Student: The target is a DUF3558 domain-containing protein from Mycobacterium, possibly just one domain of it: MATGKDPQQADCTWQNTATEESVSLTISNPGTALNNKLPAPSFPDTSRPGPDGMRYLGGGEVEFAAGNRVNTVQVAVLRLSPDDANAAAVKLAREIAPQVPR

The starting binder is a nanobody of 124 residues: DVQLVESGGGLVQAGGSLRLSCAASGFTYRIYKDYWGRQAPGKGREWVSGINSYDGYTAYASSVKGRFTISRDNAKNTLYLQMNNLKPEDTALYYCARKPPGESSHSDDEGMHWGQGTQVTVSS

Computed backbone of the complex, before any changes:
Amino acid sequence: MATGKDPQQADCTWQNTATEESVSLTISNPGTALNNKLPAPSFPDTSRPGPDGMRYLGGGEVEFAAGNRVNTVQVAVLRLSPDDANAAAVKLAREIAPQVPR
Amino acid sequence: DVQLVESGGGLVQAGGSLRLSCAASGFTYRIYKDYWGRQAPGKGREWVSGINSYDGYTAYASSVKGRFTISRDNAKNTLYLQMNNLKPEDTALYYCARKPPGESSHSDDEGMHWGQGTQVTVSS
């Protein structure tokens, strides 16, 4: 994945090469989260429930429904605690959600 | 290129313990989910346990919870399943699997990489 280059809409990663910290965004295909609800996870489910119907996937990664799609944001910032990385990911997901096209 | 190789299976008496290993090679992902599954003769496959590679979130099937422990050694790129208090119904082919990042948490086998399995036989 390119670092410091123009982001791609479907899968984008921004990386600081000196620290290896990154932020990633994935927006899936239309219709993957009907009625803007995440479908049930597969077994075994290593995720945990988050706010607004989101899921914590671990590693600062949050899965959220927006635009009737399954989307993810990951904050991989080594200076942050796991709780702080998760909180940052939730903040970003909330900012991105109204902009996700149907 | 990518490979998952299981080891550590064998014959053990009920109440005994085994530790399974799954050595991974050829993968370039930093964040992934690893799983143990099993299949007994004449039965369908079932997932046993899973672990997230980064912060260690784990999950277990109810039939093994409290008896089995999944873990990883990132330096050795190796997944483990510690199996204690084994029962005859735990007899199965045990295999590991890896799900790369960005795959939906709702797909059972999308993008999974599989090992060939190691046999565990628990006698009465």

How does it sit on the target?

Tutor: The model cannot place it reliably, so there are no starting contacts to describe. Every structure and outcome we discuss is computed, and none is measured.

Student: The first variant swaps K to R at position 33, in the binder's CDR1 loop. What happens?

Tutor: Predicted binding is improved, and this becomes the current lead. The nanobody now has a defined position, with R33 against target L57. Both side chains are positive, so arginine's longer reach and broad, flat tip may make the difference.

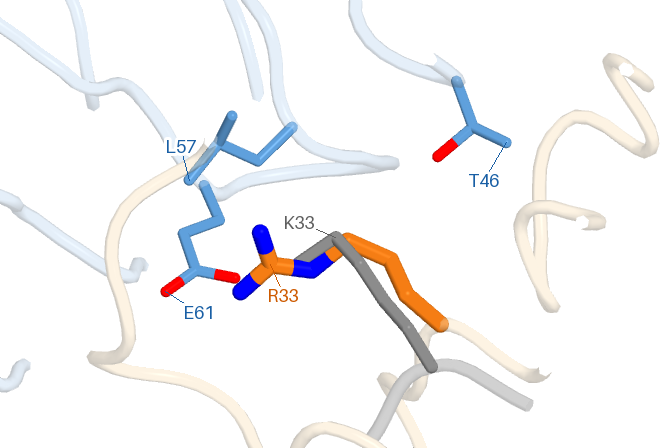
K to R at position 33, with the old side chain gray, the new one orange, and target T46, L57 and E61 blue. The close-ups each come from a single predicted structure, whose polar contacts are dashed; the discussion ignores those that don't recur across predictions.

Student: What about P to Q at position 101, in CDR3? The proline rests on target Q74.

Tutor: Predicted binding is reduced, and the placement becomes uncertain. Proline restricts the backbone, so it may hold the loop in a shape that glutamine does not maintain.

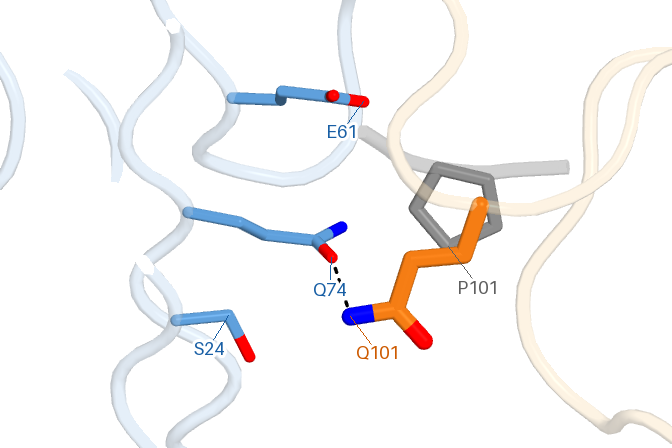
P to Q at position 101, with target S24, E61 and Q74.

Student: And S to K at position 105, also in CDR3?

Tutor: The serine hydrogen-bonds to target R55 and E63, and its backbone bonds to E63 and the backbone of target S42. With lysine, the nanobody is less likely to bind, by the model, and has no clear position. A long, positive chain probably fits poorly beside the target's arginine.

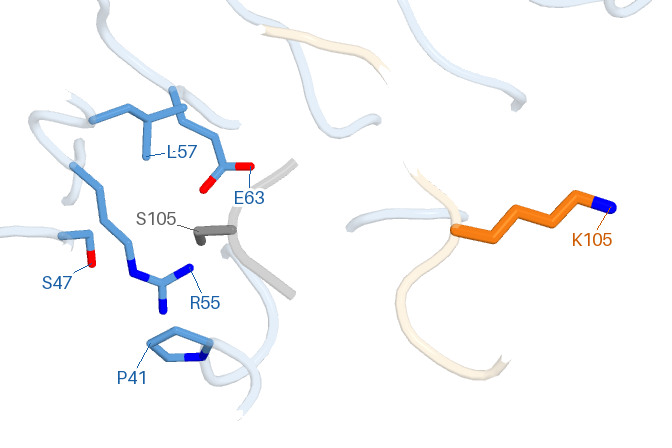
S to K at position 105, laid onto the earlier pose, with target P41, S47, R55, L57 and E63.

Student: Binder R33 leans on target L57. What does R to G at position 33 do?

Tutor: It reduces predicted binding, and no dependable complex emerges. Glycine leaves no side chain to meet the leucine and may also loosen CDR1.

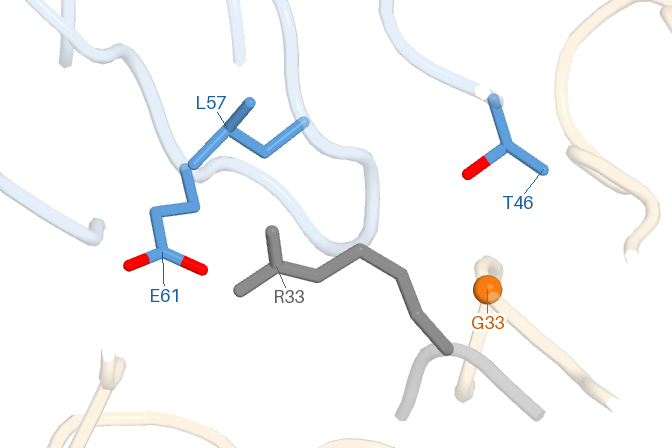
R to G at position 33, with target T46, L57 and E61.

Student: How about R to V at position 33, at that same leucine contact?

Tutor: Predicted binding is reduced, with no settled placement. Valine is hydrophobic like leucine, but may be too short to stand in for arginine.

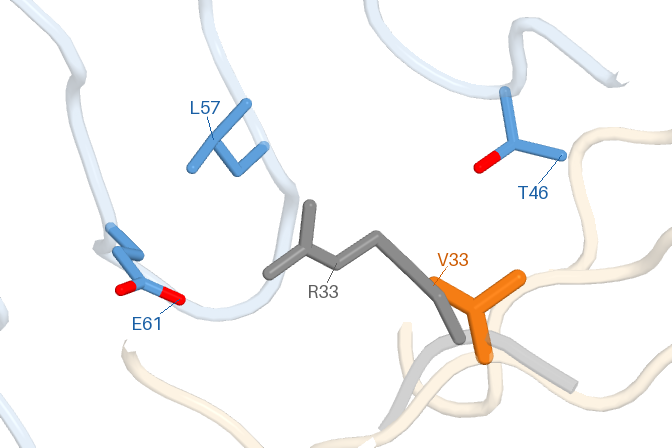
R to V at position 33, with target T46, L57 and E61.

Student: Back at the proline against target Q74, what comes of P to V at position 101?

Tutor: The model rates this variant less likely to bind and cannot position it reliably. Valine is similar in size, which suggests that proline's ring matters more than its bulk.

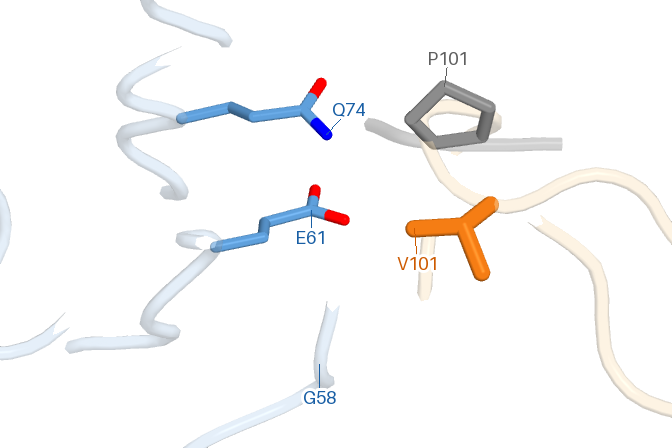
P to V at position 101, with target G58, E61 and Q74.

Student: In CDR2 there is G to Y at position 50. The glycine just grazes target P44 and T46.

Tutor: Predicted binding is reduced, and the binding geometry is unclear. Sparse contact need not mean spare room: a tyrosine ring could crowd the target loop or its own neighbours.

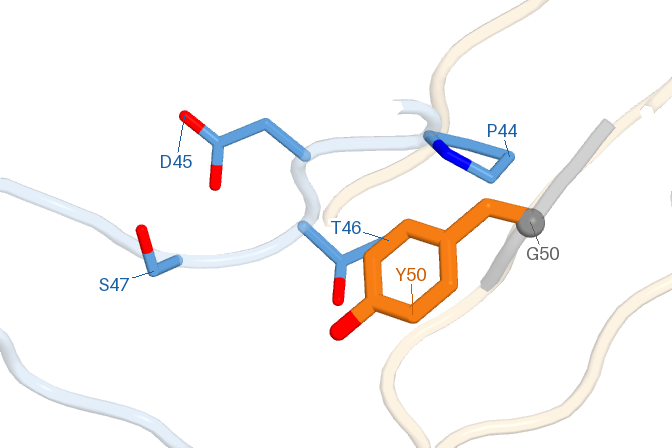
G to Y at position 50, laid onto the earlier pose, with target P44, D45, T46 and S47.

Student: What about R to V at position 30, where a CDR1 arginine lies against target L78?

Tutor: That variant is less likely to bind, by the model, and lacks a convincing placement. Arginine's long stem can cover a hydrophobic surface that valine may not reach.

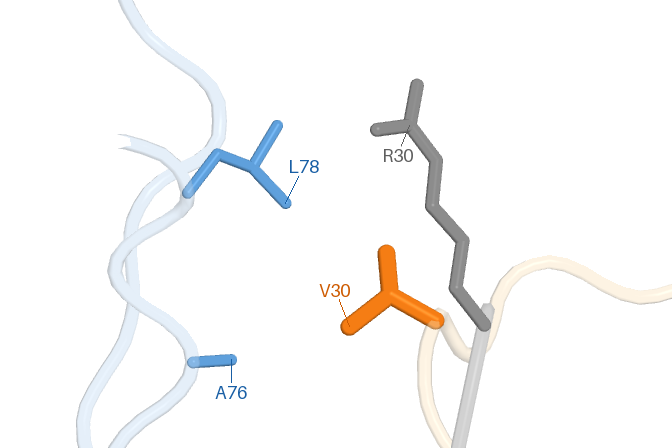
R to V at position 30, with target A76 and L78.

Student: Then comes Y to G at position 54, in CDR2. The tyrosine brushes target G59.

Tutor: Predicted binding is greatly improved, so G54 joins R33 in the current lead. The glycine only skims target G58 and G59, but new packing appears elsewhere: binder I31 on target E61, binder N52 on target G58, and binder S105 on target P41. Removing the ring, or freeing the backbone, plausibly lets the loops settle closer.

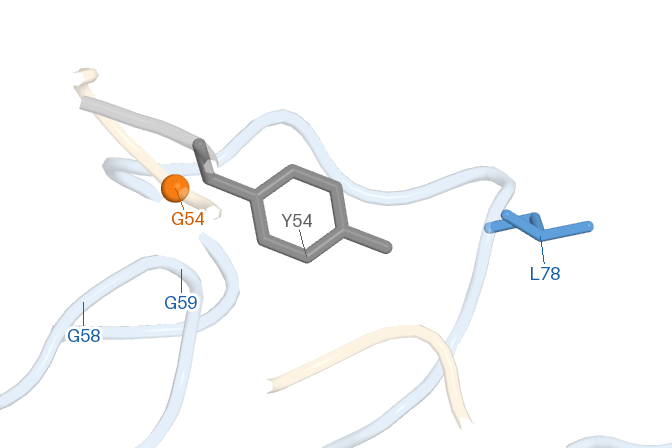
Y to G at position 54, with target G58, G59 and L78.

Student: On this lead, what does S to L at position 105 do? The serine now meets target P41 as well as S42, R55 and E63.

Tutor: It sharply reduces predicted binding and leaves the placement unresolved. Leucine adds bulk and has no hydroxyl, probably a poor match for this polar site.

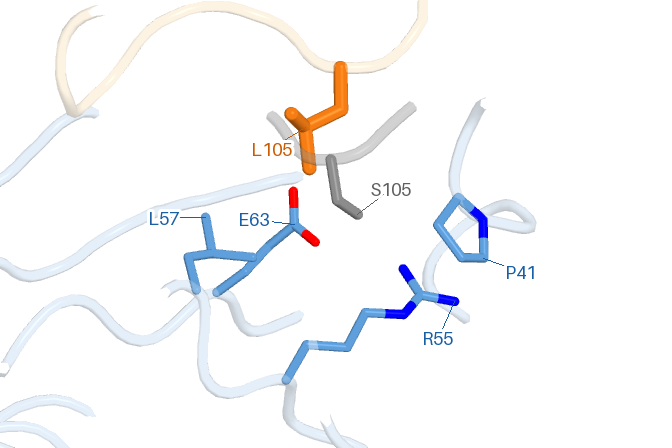
S to L at position 105, laid onto the earlier pose, with target P41, R55, L57 and E63.

Student: And P to V at position 101 in this background, where the proline still contacts target Q74?

Tutor: By the model, it is far less likely to bind than the current lead, and again has no reliable position. The loop appears to need its proline with either residue at position 54.

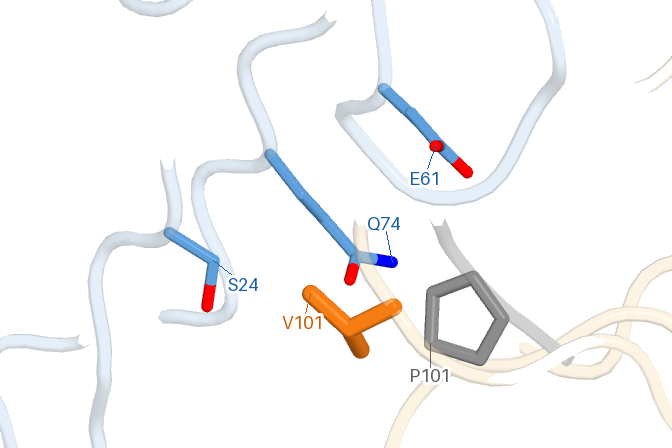
P to V at position 101, with target S24, E61 and Q74.

Student: What about S to Y at position 105, replacing the serine bonded to target R55 and E63?

Tutor: Predicted binding is greatly reduced, with no trustworthy arrangement. Tyrosine has a hydroxyl too, but presumably holds it too far from the backbone to make the same bonds.

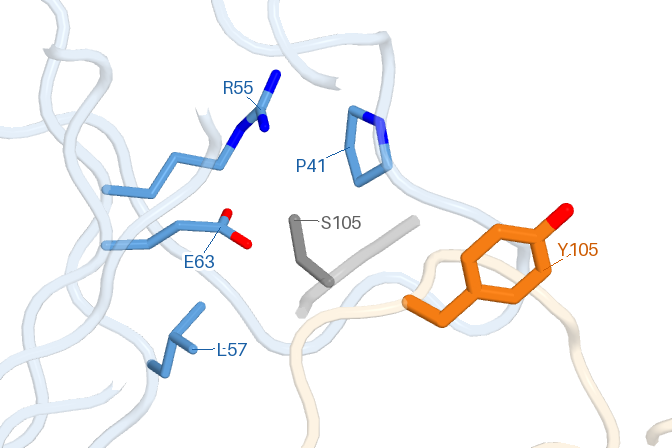
S to Y at position 105, laid onto the earlier pose, with target P41, R55, L57 and E63.

Student: How does E to S at position 103 fare? This CDR3 glutamate has only faint contact with target L57 and E61.

Tutor: Predicted binding is strongly reduced. Serine just grazes target L57, while target E61 loses both its packing with binder I31 and a salt bridge that binder R33 makes in the current lead. A larger side chain here may support the surrounding loops.

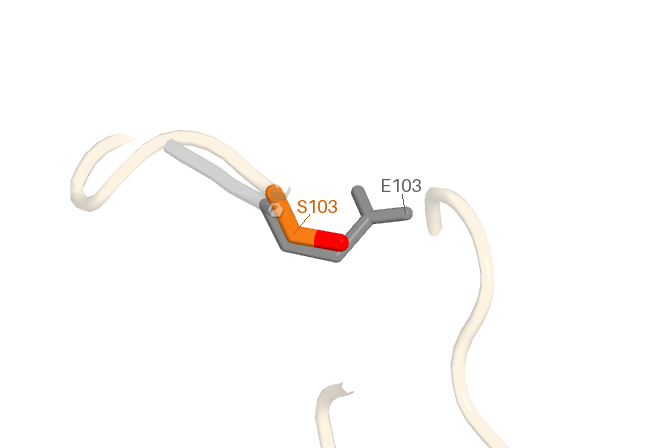
E to S at position 103, with no target residue close enough to be drawn.

Student: With binder R33 paired to target E61, what follows from R to I at position 33?

Tutor: The model finds binding much less likely and gives no firm placement. Isoleucine has neither arginine's reach nor its charge, and either loss could matter.

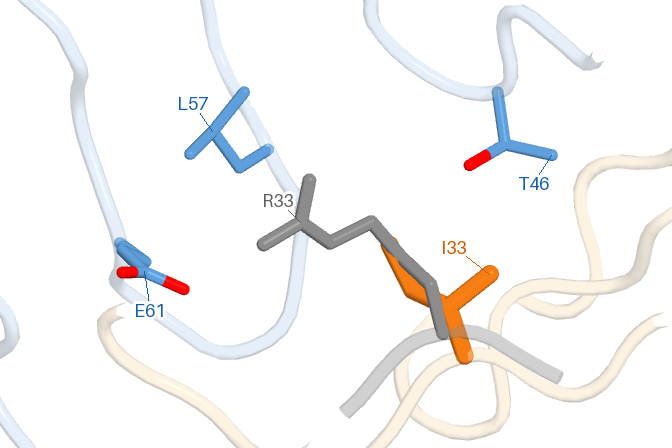
R to I at position 33, with target T46, L57 and E61.

Student: And R to Q at position 33, at the same salt bridge?

Tutor: Predicted binding is greatly reduced, and the complex is again poorly defined. Polarity alone seems insufficient. Since lysine also trails arginine, shape probably counts alongside charge.

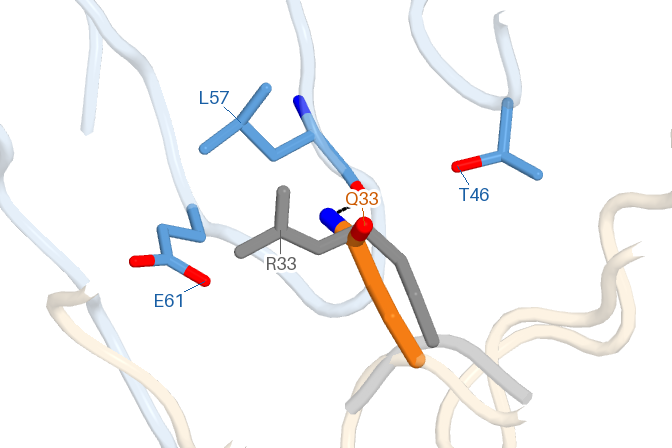
R to Q at position 33, with target T46, L57 and E61.

Student: What of A to G at position 59? This CDR2 alanine sits against target P44 and D45.

Tutor: The variant is far less likely to bind, by the model. Glycine only brushes target P44, D45 and T46, and packing is lost between binder I31 and target E61, and between binder S105 and target P41. One methyl group may help seat the wider interface.

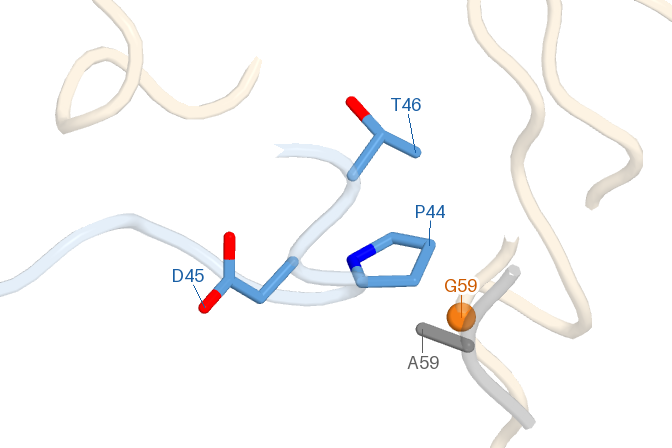
A to G at position 59, with target P44, D45 and T46.

Student: How about E to Y at position 103, where the glutamate lightly touches target L57 and E61?

Tutor: Predicted binding is improved, and Y103 is carried into the current lead. Tyrosine touches those residues just as lightly, but binder D108 gains side-chain and backbone hydrogen bonds to target S42. Keeping bulk while removing a negative charge near target E61 may help. The salt bridge from binder R33 disappears here too, so that bond cannot fully explain the results at positions 33 or 103.

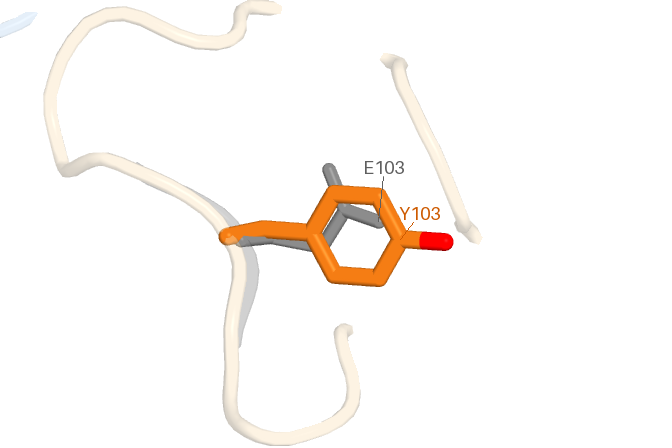
E to Y at position 103, with no target residue close enough to be drawn.

Student: With that in place, what does S to Y at position 105 do? The serine still contacts target P41, S42, R55 and E63.

Tutor: It greatly reduces predicted binding. Tyrosine lies against target P41, D45, S47 and L57, and hydrogen-bonds to D45 and the backbones of P44, T46 and S47. Binder D55 and H106 also gain packing on target G58 and V70, respectively. However, the serine's bonds are gone, binder I31 leaves target A76, and binder D108 loses its backbone bond to target S42. The new contacts apparently cannot replace that network.

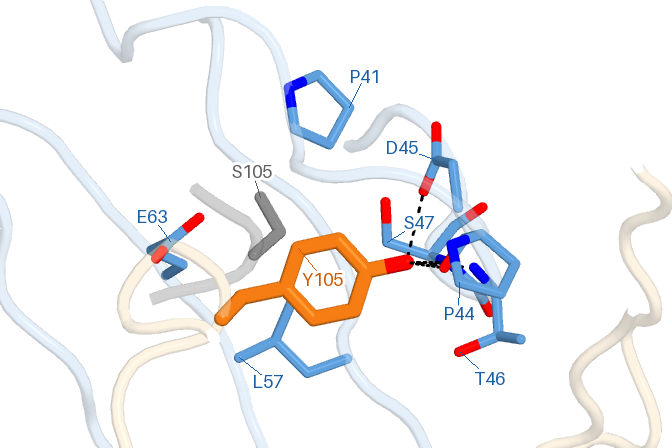
S to Y at position 105, with target P41, P44, D45, T46, S47, L57 and E63.

Student: Which variant ranks highest overall?

Tutor: The one combining K to R at position 33, Y to G at position 54 and E to Y at position 103. Its predicted binding is greatly improved over the start, with moderate confidence in the interface. Its sequence is: DVQLVESGGGLVQAGGSLRLSCAASGFTYRIYRDYWGRQAPGKGREWVSGINSGDGYTAYASSVKGRFTISRDNAKNTLYLQMNNLKPEDTALYYCARKPPGYSSHSDDEGMHWGQGTQVTVSS

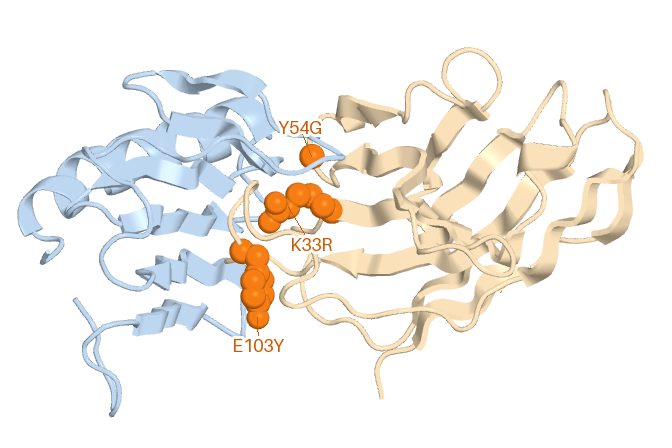
The whole final complex, with the target pale blue, the binder pale orange and side chains that differ from the start as orange spheres.

Student: So what does this target want from a binder?

Tutor: The predictions favor a polar grip from CDR3. The binder's small S105 bonds to target S42, R55 and E63, its H106 and D108 also hold target S42, and its G102 backbone bonds to target E61.

Packing surrounds that grip. Binder Y35, W47, A59 and A61 cover the target's F43 and P44 patch, while binder I31 and P101 meet target Q74. Binder D55 forms a salt bridge with target R48. Of these binder residues, only A59, P101 and S105 are tested by swaps.

The model prefers arginine at binder positions 30 and 33, proline at 101, alanine at 59, glycine at 50 and 54, and tyrosine at 103, though direct contacts only partly explain these preferences. It disfavors bulk at 50, 54 and 105, shorter side chains at 30, 33, 59 and 103, and losing the ring at 101.